The target is the PTS system N-acetylglucosamine-specific IIB component, Glc family, from Actinomycetes.

Target sequence (residues unprefixed): MSQAADILAALGGAQNVVEIEPCITRLRTEVRDPSLVDERALRAAGAHGVLTSGDVVQVVLGPTADVVASDIDDLL

Starting antibody Fv (heavy chain H:, light chain L:, each numbered sequentially): VH: EVQLVQSGAEVKKPGASVKVSCKASGYTFRSYAMHWVRQAPGQGLEWIGGIAVFFRRPIYRRKFQGRVTMTADTSTSTVYMELSSLRSEDTAVYYCARKLRSSLAYWGQGTLVTVSS VL: DVQVTQSPSSLSASVGDRVTITCRSSQSLRESETTDRLSWYLHKPGKAPQLLIYEASKRASGVPDRFSGSGSGTDFTLTISSLQPEDFATYYCMQLFNRRATFGQGTKVEIK

This is the structural model for those sequences.
């Protein structure tokens, strides 16, 4: 399973994700229901950190954030 | 090399259904969404819908909701589009196209579907 | 639904001419500061459409550099800097946003 697919699953699945945008070293994601986000699964998928504020979940990936965002978009 | 090979031309009567296949090769099938686009004679390109293959989750243009079903078979790397309750205005060439970076980068050769009495 | 409108519907030009085609969206297609979710396609009768430009301004692999895309937000332009005989075709813009796509109505480019 690709890193992009693992991150989507950890964010609660494709249906839970409203928006994903790369921001330097982070994926800035907006989700419908933040309670579906699995931080342990995000870390297992390669996240160095997870920052949550309301419906916005930022996934710290480092310099590959742009590539991962593009891979996620291709899946959807 | 990415290839999308579609099933052959179909002739149908009004009220029937058609199922068009699109066999993919040359890439990781589950990694990219597949879309369907048609062109009726004398008309422009019209998006029908798409399927997130990894999740088997389709999204349809509202105009087609209720008449179209898109499915994927990972064992054969094939996507299907079925259109039911056919009308004469459904006569068109139907294309599958693979998504890349919010665009449709690779296209099948097209499948002519003719609906006539 | 997002609407995209092309102009002109058709045009006639000679080999060597500069051709411009415009596409206007009913909503902003902005993905990031440098990226818009708009693409351009070439379509000839009997052939599959061919991607020319993605993300408003980026040329697809193998597309000659006489094709360029510009614009952002709601207004976009495809430019062919020096029209060639093989460029006789119909051109479409398309937006793909939130998993849904919309094509413009097309611009037929006829060579005099």
């Amino acid at each position: 399973m690709s890193q992009a697919a693992d991150i989507l699953a950890a964010l609660g699945g494709a249906q839970n994700v409203v928006e994903i945008e790369p921001c330097i070293t982070r994926l800035r994601t907006e989700v419908r229901d933040p309670s579906l986000v699995d931080e342990r699964a995000l870390r297992a998928a390669g996240a160095h950190g997870v920052l949550t504020s309301g419906d916005v979940v930022q996934v710290v990936l480092g310099p590959t954030a742009d590539v991962v965002a593009s891979d996620i978009d291709d899946l959807l | 090399e990415v290839q999308l090979v579609q099933s052959g031309a179909e002739v149908k009567k009004p009220g029937a259904s058609v199922k068009v296949s699109c066999k993919a090769s040359g890439y990781t099938f589950r990694s990219y969404a597949m879309h369907w686009v048609r062109q009726a004679p004398g008309q422009g390109l019209e998006w029908i819908g798409g399927i997130a293959v990894f999740f088997r989750r389709p999204i349809y243009r509202r105009k087609f909701q209720g008449r179209v079903t898109m499915t994927a078979d990972t064992s054969t790397s094939t996507v299907y589009m079925e259109l039911s309750s056919l009308r004469s205005e459904d006569t068109a060439v139907y294309y599958c196209a693979r998504k890349l970076r919010s665009s449709l980068a690779y296209w099948g050769q097209g499948t002519l579907v003719t609906v006539s009495s | 639904d997002v609407q995209v409108t092309q102009s002109p519907s058709s045009l006639s030009a000679s080999v060597g001419d500069r051709v411009t085609i415009t596409c206007r969206s009913s909503q902003s297609l902005r993905e990031s500061e440098t990226t818009d979710r708009l693409s351009w396609y070439l379509h000839k009768p009997g052939k599959a459409p061919q991607l020319l430009i993605y993300e408003a301004s980026k040329r697809a692999s193998g597309v000659p550099d006489r094709f360029s895309g510009s614009g952002s937000g709601t207004d976009f332009t495809l430019t062919i800097s020096s029209l060639q005989p093989e460029d006789f075709a119909t051109y479409y813009c398309m937006q793909l946003f939130n998993r849904r796509a919309t094509f413009g109505q097309g611009t037929k480019v006829e060579i005099k």

All structures and binding effects here are computed rather than measured, and may be mistaken.

## Variant 1

In CDR-H2, H:F55 rests against L8 and A14. Would H:F55L make binding worse or better?

Prediction: Worse. Leucine cannot be placed reliably, so the contacts offer no explanation. The starting design remains the baseline.

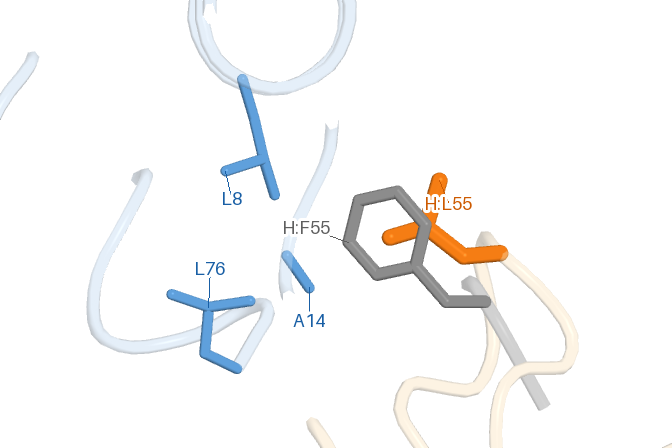
H:F55L near L8, A14 and L76, with the old side chain gray, the new one orange and target residues blue. Dashes in these pictures mark polar contacts in a single prediction; some don't hold up in repeat predictions, and the text doesn't count them.

## Variant 2

In CDR-H3, the backbone of H:R101 hydrogen-bonds to D74. True or false: H:R101S weakens binding.

Prediction: True, it becomes far weaker, with no dependable pose. Serine has the same backbone, so arginine may contribute through loop shape or attraction to the acidic D73 and D74.

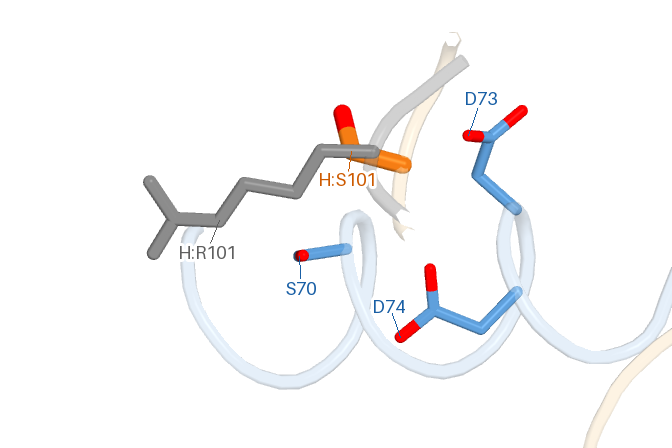
H:R101S, overlaid on the earlier pose, near S70, D73 and D74.

## Variant 3

H:R57 in CDR-H2 touches Q15, while L:R99 in CDR-L3 hydrogen-bonds to the V17 backbone and touches L76. Do H:R57T and L:R99I together compromise binding?

Prediction: No, they roughly match the baseline. Threonine meets A14 and Q15; isoleucine keeps L76 but loses the hydrogen bond. The swaps could be individually neutral or offset each other.

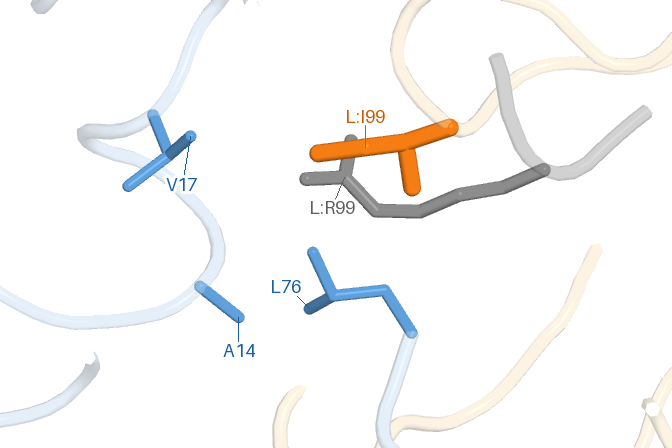
L:R99I beside A14, V17 and L76.

## Variant 4

H:R57Y replaces the arginine lying against Q15. Does this variant outperform the baseline?

Prediction: Yes, by a wide margin, and it becomes the baseline. Tyrosine covers A14 and Q15, while neighboring H:F55 gains A9 and G13. A flat ring probably suits this patch of mostly small residues.

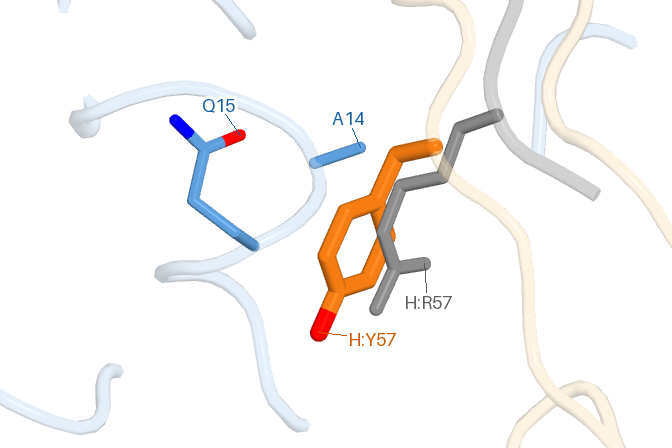
H:R57Y beside A14 and Q15.

## Variant 5

H:F54 in CDR-H2 contacts M1, A5 and L75. L:R99 now hydrogen-bonds to the A14 and V17 backbones, touches L76 and lies near the similarly charged R32. Does combining H:F54G with L:R99S weaken the interaction?

Prediction: Yes, greatly. The pose shifts, glycine makes no lasting contact, and serine only grazes V18, E30 and D55. Lost packing and lost hydrogen bonds may both matter, but neither swap can be singled out.

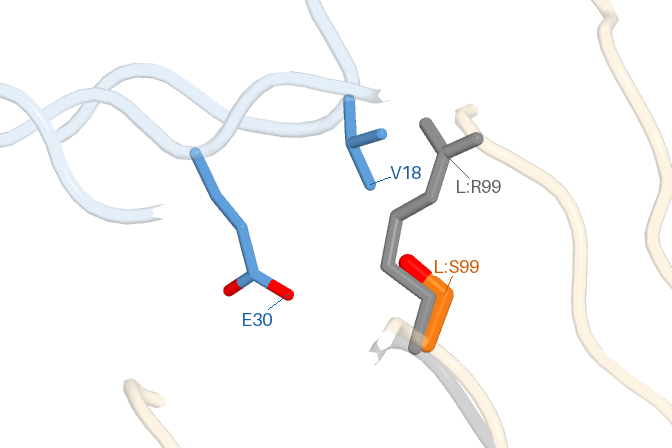
L:R99S near V18 and E30, with the old binder overlaid on the new pose.

## Variant 6

H:F54L removes the ring that meets M1, A5 and L75. Would binding be worse or better?

Prediction: Better, and the swap joins the baseline. Leucine keeps the same partners, and L:E31 gains contact with P22. This hydrophobic patch may accommodate a smaller aliphatic side chain more comfortably.

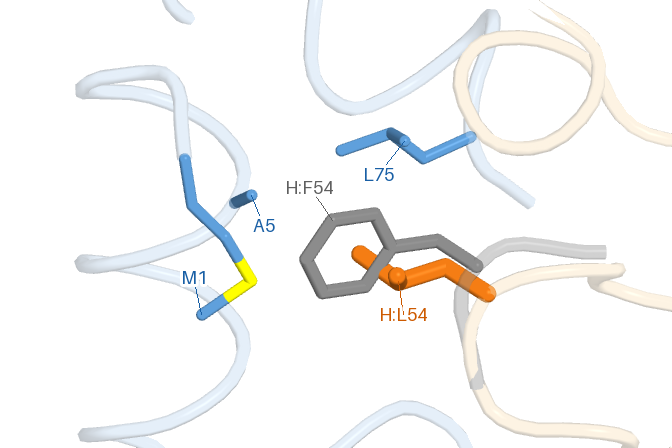
H:F54L among M1, A5 and L75.

## Variant 7

H:S102 in CDR-H3 hydrogen-bonds to D73 through both backbone and side chain. True or false: H:S102T makes a weaker binder.

Prediction: True. Threonine scarcely reaches D73, and H:K99 loses its salt bridge there, although L:R37 gains one. Branching next to the backbone may unsettle the loop.

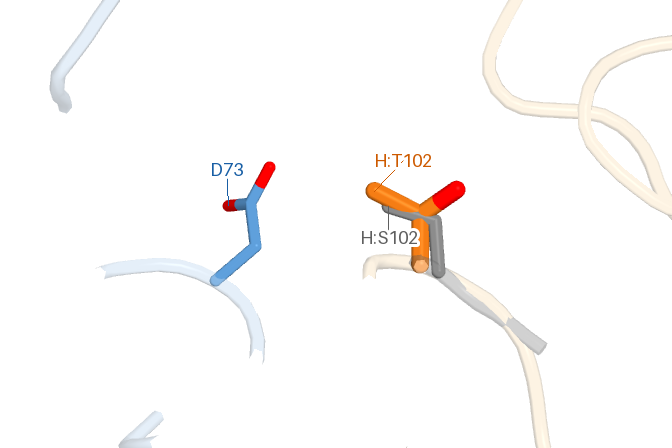
H:S102T beside D73.

## Variant 8

L:E31 in CDR-L1 leans on P22. Does L:E31F compromise binding relative to the baseline?

Prediction: No, it is about level, and the baseline stands. Phenylalanine touches E21, P22 and A69, and H:R101 gains a salt bridge with D74. H:S102 loses its backbone bond to D73, perhaps cancelling those gains.

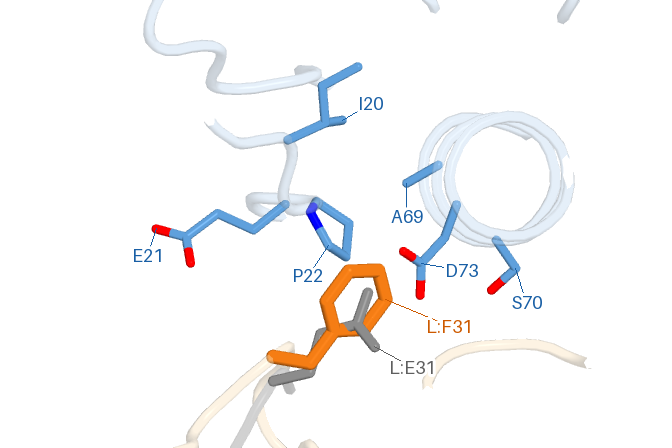
L:E31F near E21, P22, A69 and D73.

## Variant 9

L:R99L replaces the arginine that hydrogen-bonds to the A14 and V17 backbones and lies against A14 and L76. Does this variant outperform the baseline?

Prediction: No, it falls far short. Leucine holds only L76, through packing and a backbone bond, and H:S102 loses a hydrogen bond to D73. Losing arginine's bonds plausibly hurts, though isoleucine was tolerated alongside H:R57T, so shape or context probably matters too.

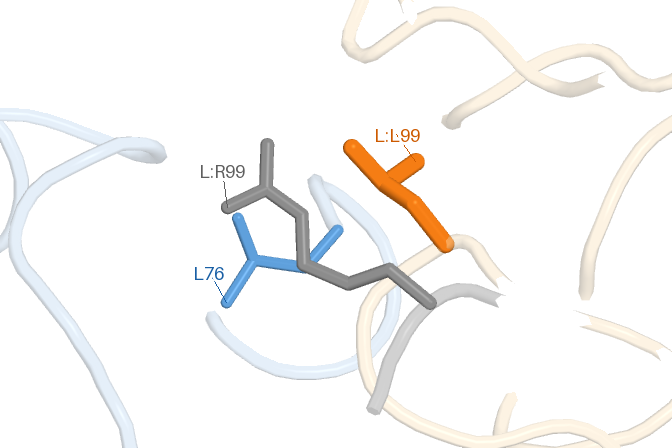
L:R99L beside L76, with the old binder overlaid on the new pose.

## Variant 10

H:Y57 covers A14 and Q15. Does H:Y57L weaken the interaction?

Prediction: Yes. Leucine keeps both partners, but H:F55 loses A9 and G13, and L:R99 trades its A14 hydrogen bond for one to L76. Tyrosine may help seat its neighbors.

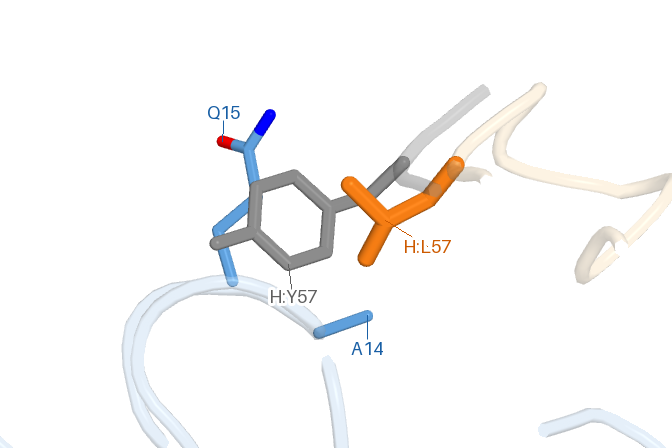
H:Y57L beside A14 and Q15.

## Variant 11

H:S102 hydrogen-bonds to D73, and L:E31 touches P22. Would H:S102G together with L:E31F make binding worse or better?

Prediction: Better, and both enter the baseline. Glycine only brushes D73 and D74, while phenylalanine spans P22, A69, S70 and D73. L:R37 gains a salt bridge with D73, and L:N98 a hydrogen bond to the V18 backbone. Since L:E31F alone was neutral, glycine appears to matter, perhaps by making room for the ring.

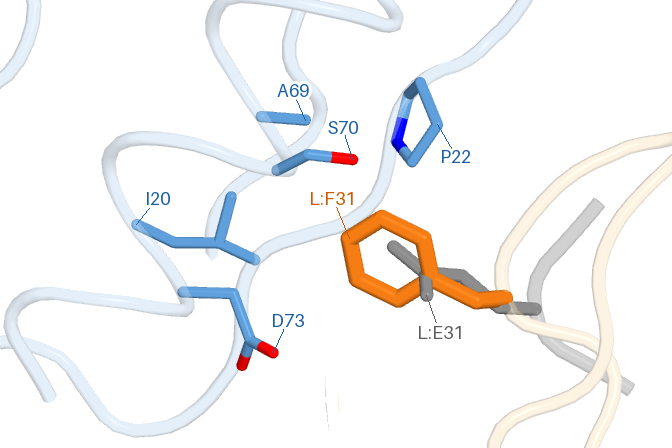
L:E31F near P22, A69, S70 and D73.

## Variant 12

L:F97 in CDR-L3 just skims E19 and D73. True or false: L:F97L weakens binding.

Prediction: False; binding hardly shifts. Leucine makes only glancing contact with D73, suggesting the ring contributes little.

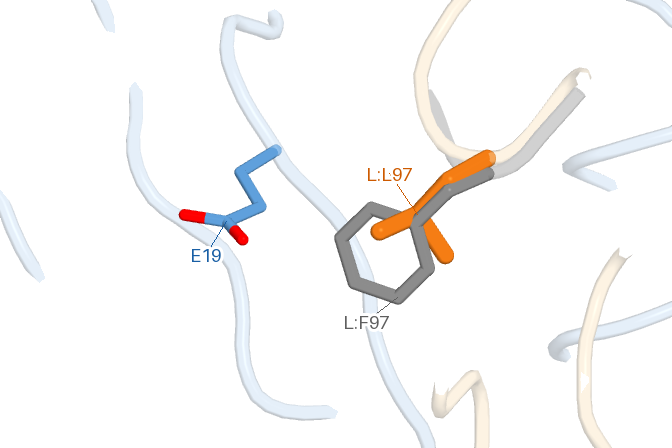
L:F97L near E19.

## Variant 13

L:F97M puts a flexible chain in place of that same ring at the fringe of E19 and D73. Does it compromise binding?

Prediction: No, it roughly matches the baseline. Methionine finds no stable partner, and L:N98 loses its V18 bond, which seems dispensable.

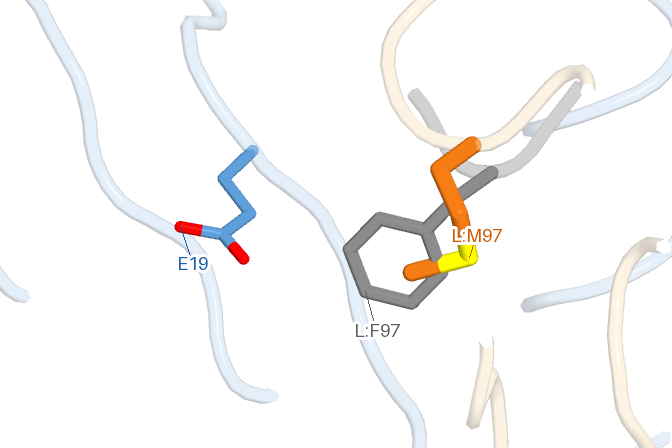
L:F97M near E19.

## Variant 14

H:G102 lies just within reach of D73 and D74. Does the H:G102K variant outperform the baseline?

Prediction: No, they perform alike. Lysine's backbone bonds to D73 and L:R37 gains a salt bridge with E19, while L:F31 exchanges S70 and D73 for E21. These changes may balance out, so small size is apparently not essential here.

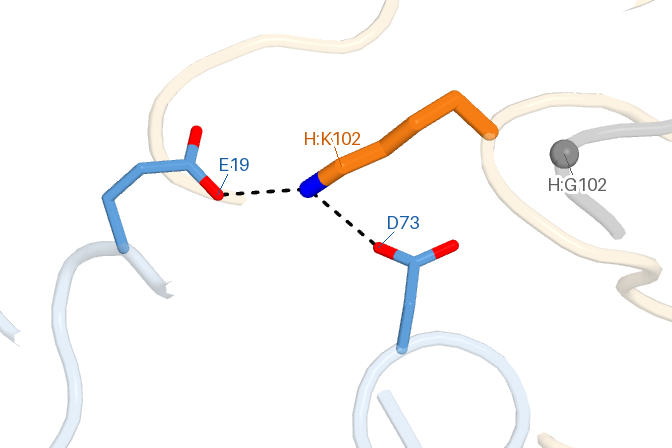
H:G102K near E19 and D73.

## Variant 15

H:F55 sits against L8, A9, G13 and A14. Does H:F55W weaken the interaction?

Prediction: No, it is essentially unaffected. Tryptophan keeps those contacts and adds L75, suggesting either aromatic ring covers the patch adequately.

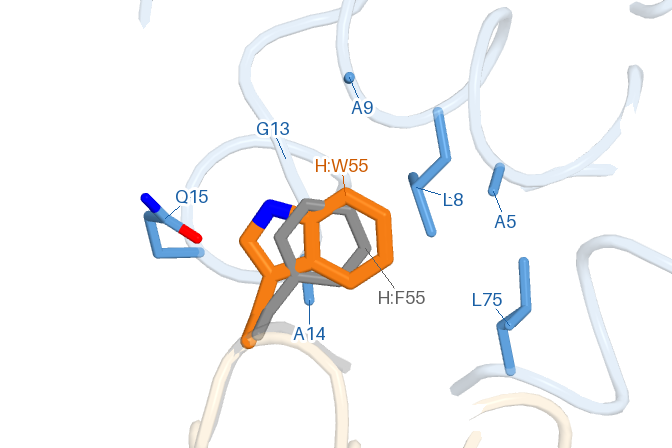
H:F55W among L8, A9, G13, A14 and L75.

## Variant 16

H:M34 in CDR-H1 has no consistent contact with the target. Would H:M34I make binding worse or better?

Prediction: Neither. Isoleucine also stays clear of the target, which probably explains the result.

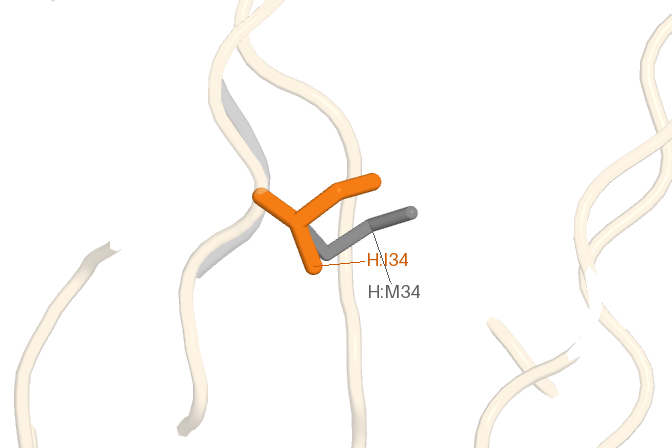
H:M34I, with no target residue close enough to show.

## What the predictions favor

The best design is variant 11, carrying H:F54L, H:R57Y, H:S102G and L:E31F. It is predicted to bind far better than the start, with a confidently modelled interface.

Final sequence: VH: EVQLVQSGAEVKKPGASVKVSCKASGYTFRSYAMHWVRQAPGQGLEWIGGIAVLFRYPIYRRKFQGRVTMTADTSTSTVYMELSSLRSEDTAVYYCARKLRGSLAYWGQGTLVTVSS VL: DVQVTQSPSSLSASVGDRVTITCRSSQSLRFSETTDRLSWYLHKPGKAPQLLIYEASKRASGVPDRFSGSGSGTDFTLTISSLQPEDFATYYCMQLFNRRATFGQGTKVEIK

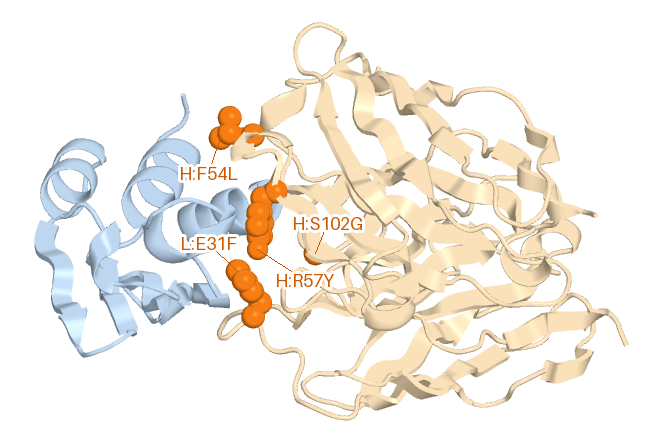
The final complex, with the target pale blue, the binder pale orange and side chains that differ from the start as orange spheres.

Against the target's N-terminal helix and nearby residues, the predictions favor a hydrophobic CDR-H2: leucine at H:54, phenylalanine or tryptophan at H:55, and tyrosine at H:57. Beside it, they favor arginine at L:99, reaching the A14 and V17 backbones.

Around the acidic D73 and D74, they favor positive charge and backbone hydrogen bonds. H:K99 and L:R37 form salt bridges with D73, while H:Y32 and the backbones of H:A33 and H:R101 hold D74. Phenylalanine at L:31 fits best with glycine or lysine at H:102, whereas L:97 and H:34 tolerate the swaps tried.

The predictions argue against leucine at H:55, H:57 or L:99, serine at H:101, threonine at H:102, and trimming H:54 and L:99 to small residues together.